The target is a Gammaproteobacteria protein containing a putative pyridoxamine 5'-phosphate oxidase domain.

Target sequence: MSEMLSIDRLRAESARFGTSPYLLTQGNDGRPHAVAVSIEWQGDRILTRTGTRSVANADARPLLSLLWPPIEAGGYSLIVDGDGCVIGSGADARISVTPTRGVLHRPDTSAASAARGCGSDCIPLLS

Starting minibinder: SRPRPVVLYDRGYEWVALFEFDGERFNFVAERGNLATPIDTDEQILALVATGRYGLHDANDDDDN

Predicted complex (target, then binder):
């Protein structure tokens, strides 16, 4: 199973899910902020352009996530965690994300899992 | 972006869920954190907020400030 954990595997899954995820950043108090973005891969990094709040959040708190909805109802979400780096300034600013973790994730909705009060179904892709 | 994203989070900032409203229903996008809570309806979201332990905001409402 270890050969399935790589940036190449993550890139392949990203291509299946498409280029329109949500970028999740955190404000200084920890409050989450999410915005729809378009992404592109350049090498092993993911580039996206977004507005002032997300750029400020990423600059101050570089640990961020990209979240893709399931391709079909009941399927897995794609989640990429990474370290953000703001490139450029003003209207030309972009965020470059170096992925550090990638997973396919869905909540475990079984009655047994619900009774335990926890659980998710995760397939690791990176890390 | 065209769909209306809605962020639900616990006030300890240990869990967050993102939904997408398509004009008819909330569709689950993803969740992050210690708790997994599948939520299908406005009533379920509002019930969590009513406990006082969860916050809710429209994710589209800020980025040009």

None of these binders has been made or assayed, so all structures and outcomes are predictions.

## Round 1: Y9W

Y9W ranks far worse than the starting design, our initial reference. The binder's Y9, on strand 1, rests against target P32. Aromatic rings often pair well with proline, but the larger indole may not fit here. The mutant cannot be reliably placed on the target, so crowding is only an inference.

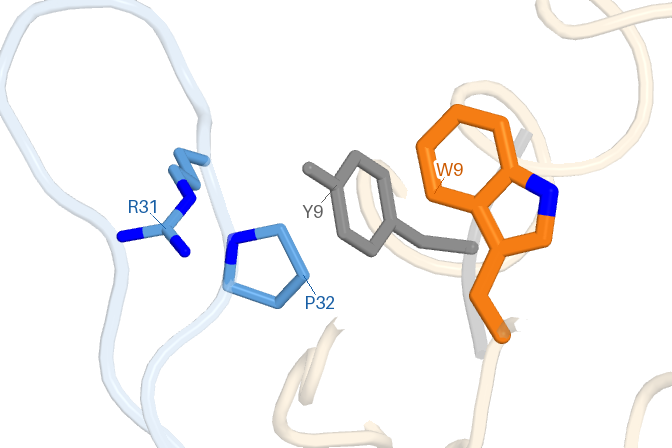
Y9W overlaid on the reference pose, with the old side chain gray, the new one orange, and target R31 and P32 blue. These views use one predicted model apiece and draw its polar contacts as dashes; the description keeps to bonds found in a majority of the models.

## Round 2: R32W

R32W is predicted to be strongly deleterious. The binder's loop arginine lies against target L67 and I79, hydrogen-bonds to S65 and forms a salt bridge with D81, although the target's positive R101 is close. Tryptophan is hydrophobic but cannot replace the charged tip, which may be why no dependable binding mode emerges.

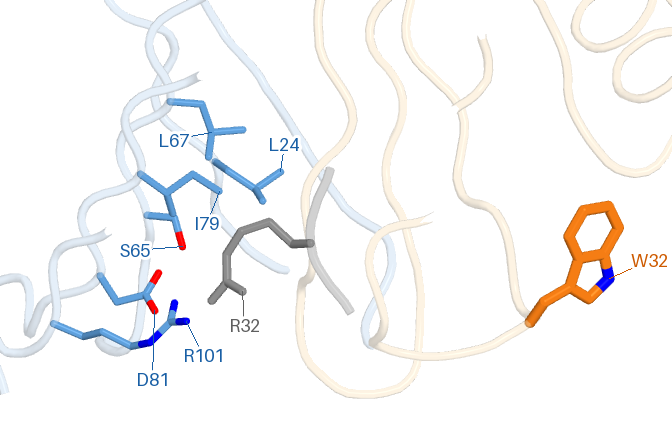
R32W overlaid on the reference pose near target S65, L67, I79, D81 and R101.

## Round 3: V29F/D63S

V29F/D63S is predicted to be neutral and is not kept. On binder strand 3, F29 retains valine's contacts with target Y22 and P69 and its backbone hydrogen bond to S77, while also reaching L67, W68 and P70. The binder's D63 has only glancing contacts to lose. Elsewhere, binder W15 gains contacts as Y13 and V16 shed some, so the changes may cancel.

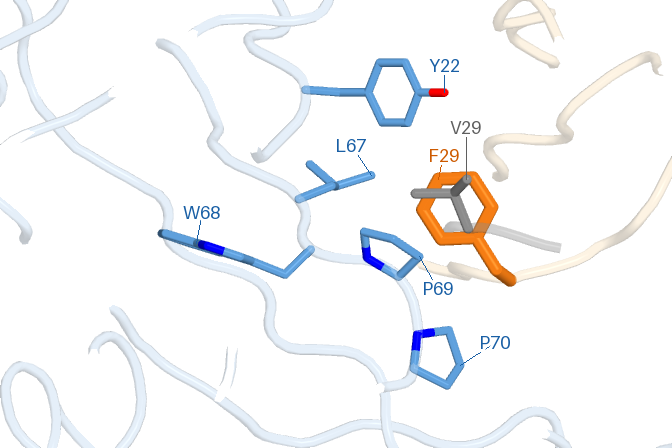
V29F among target Y22, L67, W68, P69 and P70.

## Round 4: A59M/D64E

A59M/D64E ranks level with the reference, which stays. In the binder's tail, methionine keeps alanine's contact with target A34 and extends to H33, while E64 loses a faint touch on target T52. This modest exchange seems to offer no net benefit.

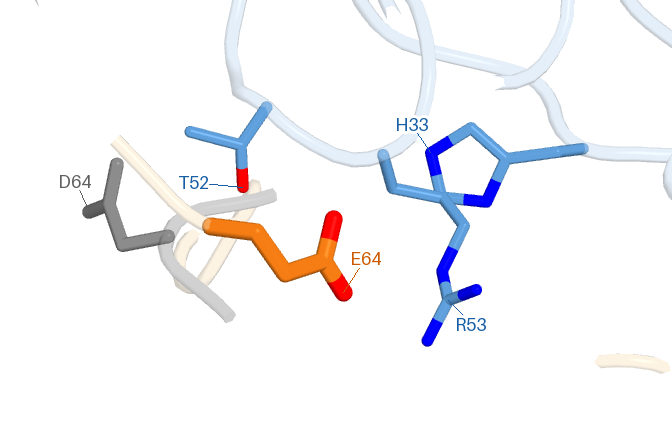
D64E with target H33, T52 and R53.

## Round 5: L18Y/V29M

With L18Y/V29M, the modelled interaction gets much weaker. The binder's L18, on strand 2, and V29 both touch target Y22, with leucine also meeting target L67 and valine target P69. Both replacements are longer and could crowd this patch, but the mutant's placement is uncertain, and this round cannot separate their effects.

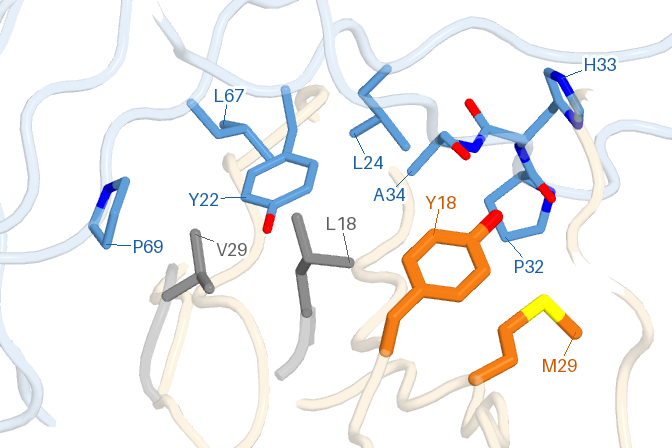
L18Y/V29M overlaid on the reference pose near target Y22, L24, L67 and P69.

## Round 6: F28L/E31K

F28L/E31K is expected to hurt badly. On binder strand 3, F28 leans on target P107 and E31 on target H105. One mutation removes an aromatic ring and the other reverses a charge. Either could matter, and there is no trustworthy complex to show which.

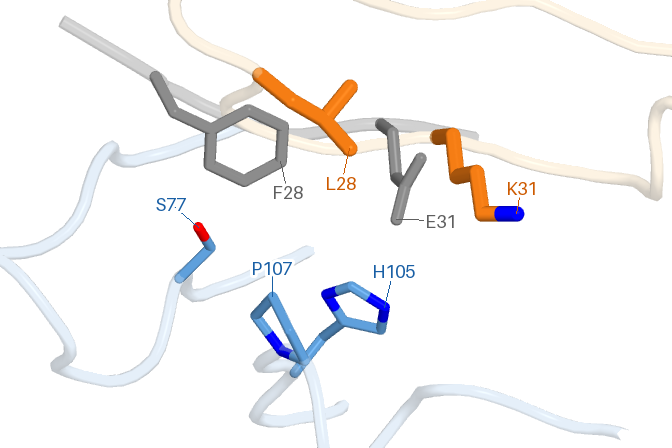
F28L/E31K with target S77, H105 and P107.

## Round 7: L18Y

L18Y alone ranks far worse, so it could account for round 5 without V29M. Leucine's compact, nonpolar side chain sits against target Y22 and L67. A rigid ring tipped with a hydroxyl probably suits that space poorly, though the mutant's contacts remain unresolved.

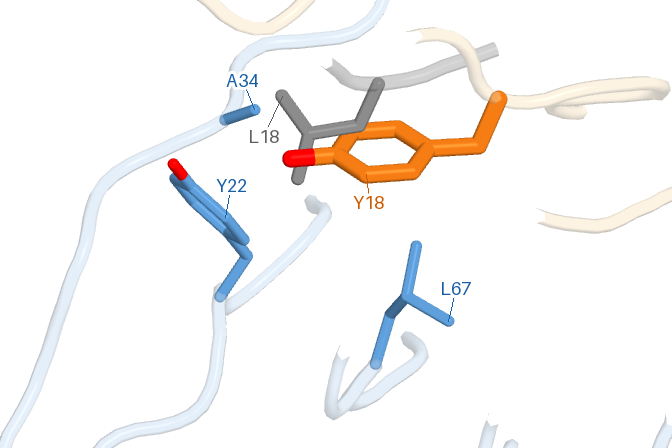
L18Y beside target Y22, A34 and L67.

## Round 8: S1T/F28I

S1T/F28I is expected to be a much weaker binder and has no well-defined position on the target. Binder S1 makes no lasting contact, so suspicion falls on F28, whose ring meets target P107. As in round 6, an aliphatic replacement accompanies a large loss, but neither round isolates it.

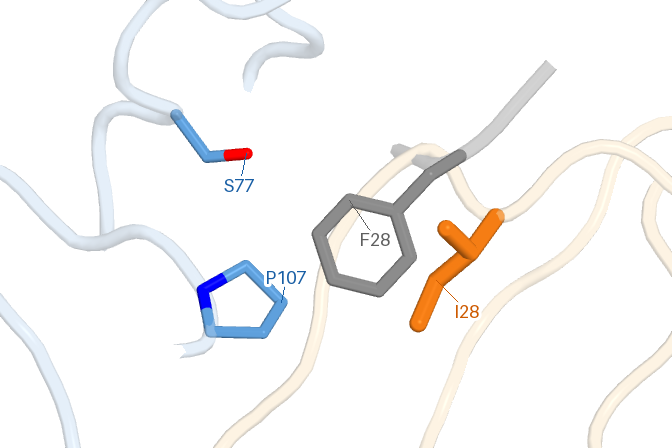
F28I with target S77 and P107.

## Round 9: R32A

R32A makes the modelled interaction far weaker and leaves the binding mode unclear. Alanine cannot reproduce arginine's bonds to target S65 and D81, and offers little surface to L67 and I79. Since both small and large replacements fare badly, lost arginine chemistry is a likelier explanation than crowding alone.

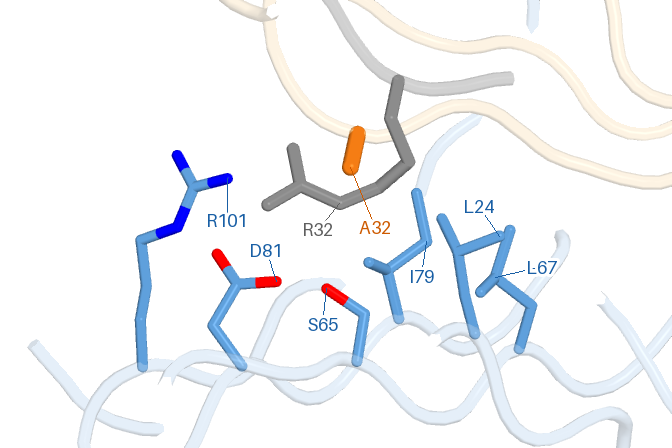
R32A with target S65, L67, I79, D81 and R101.

## Round 10: P5K/D64L

P5K/D64L is predicted to be highly deleterious. The binder's P5, on strand 1, sits against the ring of target Y22, whereas its D64 only grazes target T52. Trading compact proline for flexible, charged lysine is the more plausible cause, but the mutations come together and the new contacts are uncertain.

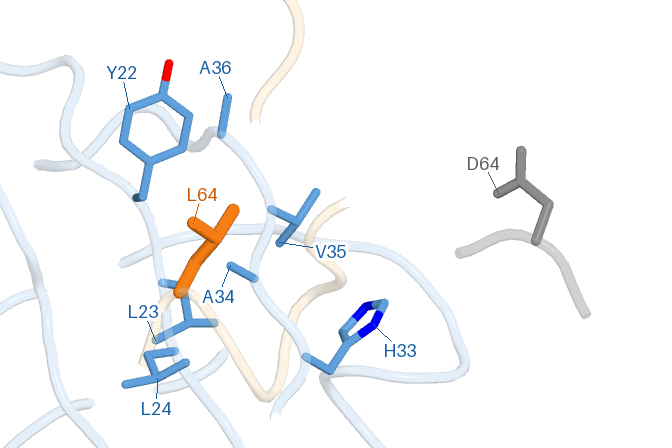
D64L, with the variant overlaid on the reference pose and target Y22, H33, A34 and V35 among the residues drawn.

## Round 11: Y13T

Y13T ranks worse. The binder's loop tyrosine spreads across target D29, G30, R31 and P32, while threonine keeps no stable contact. It is probably too short to cover this stretch.

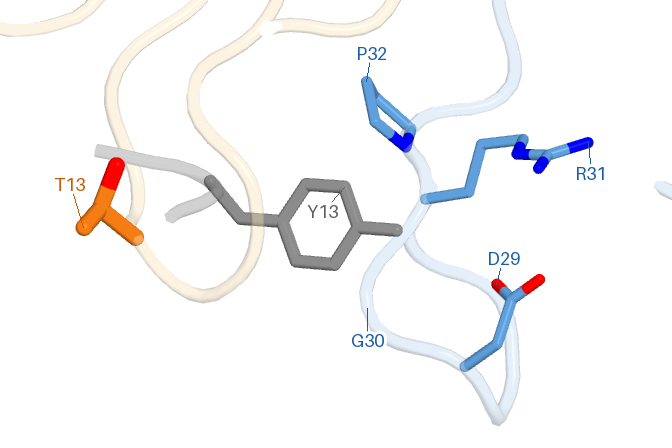
Y13T beside target D29, G30, R31 and P32.

## Round 12: A36V/H57Q

A36V/H57Q is predicted to be beneficial and becomes the reference. Binder position 36 makes no steady target contact in either form. On binder strand 4, H57 hydrogen-bonds to the backbone of target P32, whereas Q57 lies against target R31 and P32.

Other binder residues adjust: P5 reaches target A34, W15 meets target L24, and Y13 gains a backbone hydrogen bond to target Q26. Y13 also releases target D29 and P32, and binder V16 leaves P32. Flexible glutamine may allow a better overall fit, but an indirect contribution from V36 is possible.

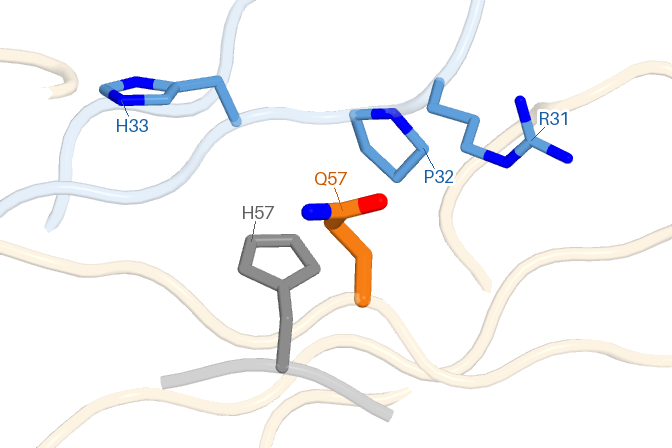
H57Q with target R31, P32 and H33.

## Round 13: A30V

Against the new reference, A30V ranks far worse. The binder's A30, on strand 3, touches target L67. Valine is also hydrophobic, but its branched side chain may hold the strand away from the target. No reliable pose is available to confirm this.

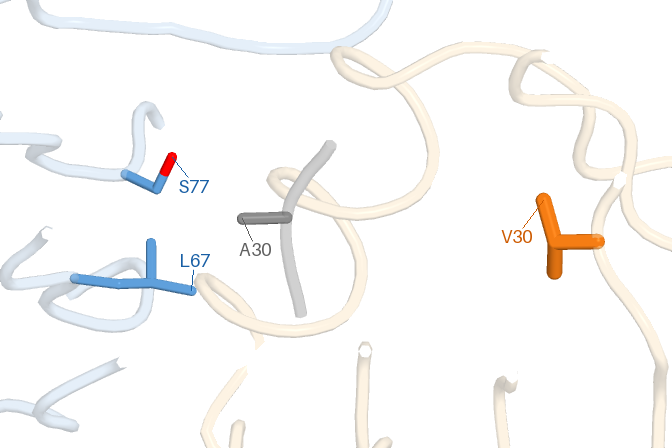
A30V overlaid on the reference pose near target L67 and S77.

## Round 14: W15A/L18I

W15A/L18I is expected to hurt substantially. The binder's loop residue W15 covers target L24, S65, L67 and I79 and hydrogen-bonds to S65, while alanine touches only target L24 and P32. Binder I18 preserves leucine's contacts with target Y22, L24 and L67. Losing the broad indole therefore looks like the main cost, although isoleucine's different shape may contribute.

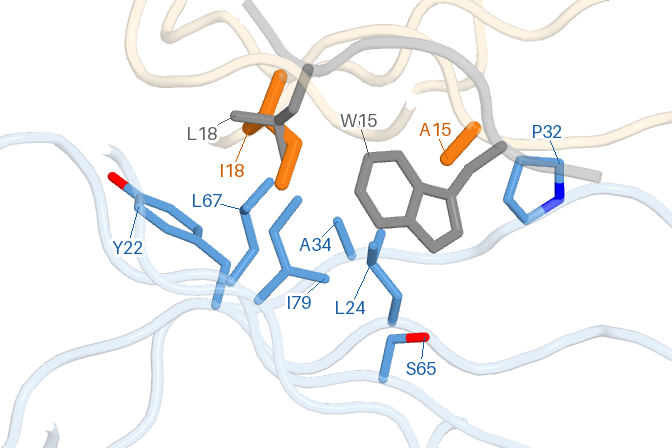
W15A/L18I among target Y22, L24, P32, S65, L67 and I79.

## Round 15: Y9W

Y9W, now on the A36V/H57Q background, is again predicted to be strongly deleterious. Here binder Y9 touches target R31 and P32 and hydrogen-bonds to R31. Tryptophan keeps the packing but loses that bond, and the binder shifts, taking its P5 off target A34 and its W15 off target L24. Poor accommodation of the larger ring would explain both this result and round 1.

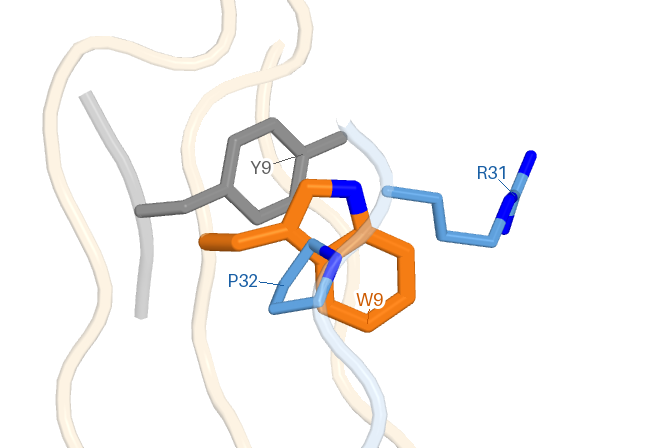
Y9W beside target R31 and P32.

## Round 16: N34S

N34S is expected to give a weaker binder. Neither residue at this binder loop position steadily touches the target, so direct contacts do not explain the result. The pose does shift, and binder Y13 loses its hydrogen bond to target Q26 while regaining D29 and P32. Asparagine may help shape the loop.

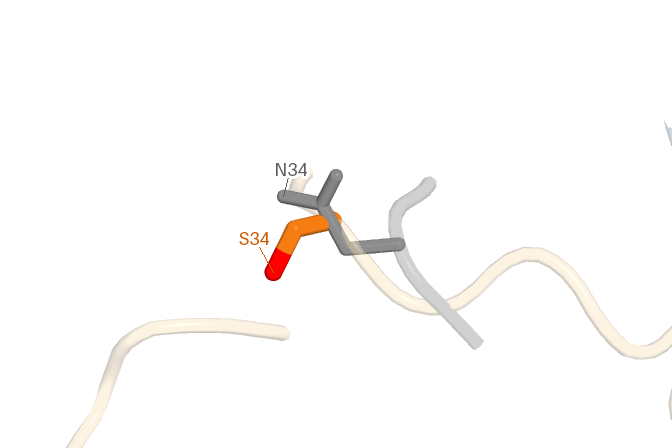
N34S, with the old binder overlaid on the new pose and no target residue near enough to draw.

## Round 17: P5E

The modelled interaction weakens sharply with P5E, and the binder's placement becomes unreliable. Proline nestles against target Y22 and A34, a largely nonpolar surface. Together with P5K in round 10, this suggests that a flexible, charged residue of either sign is a poor substitute.

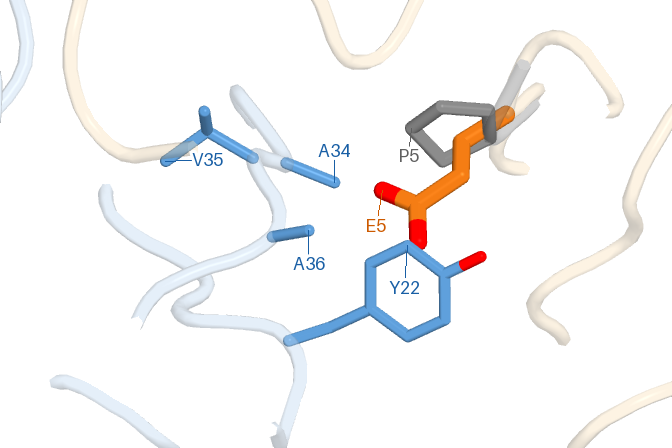
P5E overlaid on the reference pose near target Y22, A34, V35 and A36.

## Round 18: P5L/Y13W

P5L/Y13W ranks far worse. Locally, little looks amiss: binder L5 still touches target Y22 and A34, and W13 covers target Q26, G30, R31 and P32, hydrogen-bonding to the G30 backbone. However, the pose shifts and binder W15 loses target L24 and S65. That disruption may outweigh the local gains, and either mutation could cause it.

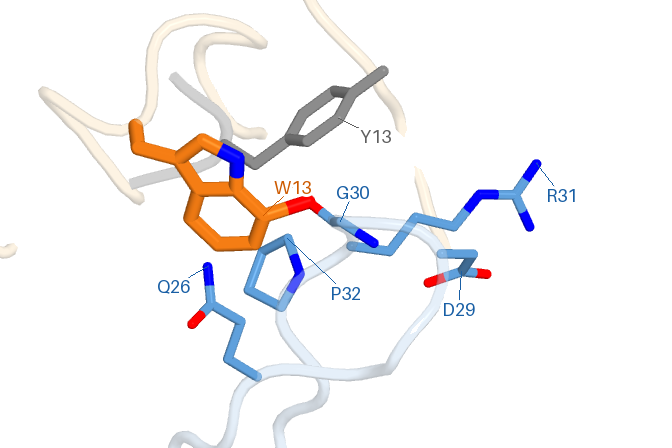
Y13W with target Q26, D29, G30, R31 and P32.

## Round 19: R53L

R53L is expected to help and is carried forward. Neither arginine nor leucine at this binder loop position makes lasting contact with the target, so the effect is presumably indirect. Binder V29 regains its backbone hydrogen bond to target S77, while binder R32 loses its bonds to target S65 and D81, and binder W15 no longer rests on S65. These mixed changes do not clearly explain the gain.

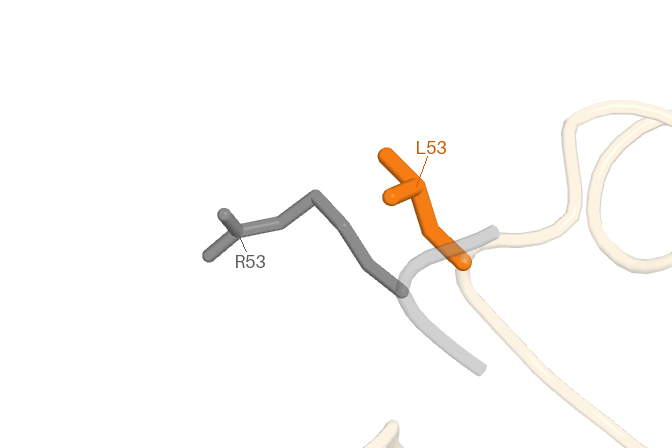
The binder's R53L, with no target residue close enough to show.

## What the target wants

The best design carries A36V/H57Q/R53L and ranks far better than the start, with a confidently predicted interface.

Final sequence: SRPRPVVLYDRGYEWVALFEFDGERFNFVAERGNLVTPIDTDEQILALVATGLYGLQDANDDDDN

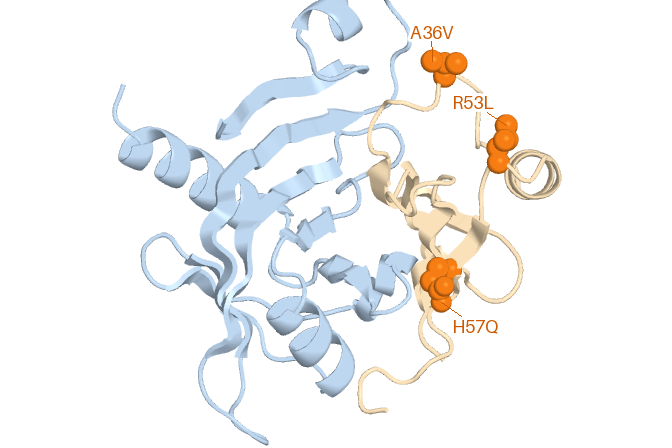
The final complex, with the target pale blue, the binder pale orange and the side chains that differ from the start as orange spheres.

The predictions favor closely fitting, nonpolar side chains over the target's Y22, L24, L67 and I79. On the binder, that means proline at 5, leucine at 18, a small alanine at 30 and probably a broad tryptophan at 15, with E20 adding a hydrogen bond to target Y22. Binder strand 3 makes backbone hydrogen bonds from V29 to target S77 and from E31 to target H105. It appears to tolerate phenylalanine at 29 and to prefer it at 28, against target P70 and P107.

Around target G30, R31 and P32, the favored binder residues are tyrosines at 9 and 13, accompanied by V7 and Q57. In the tail, binder D61 forms a salt bridge with target R53. Away from the interface, the predictions prefer asparagine at binder position 34 and leucine at 53, while V36 and Q57 are supported only as a pair.

The predictions argue against extra bulk at binder positions 9, 18 and 30, charge at 5, and shortening the aromatics at 13 and probably 15. Replacing binder R32 also calls for caution: it is expected to hurt the starting design badly, even though that residue drops out of the final interface.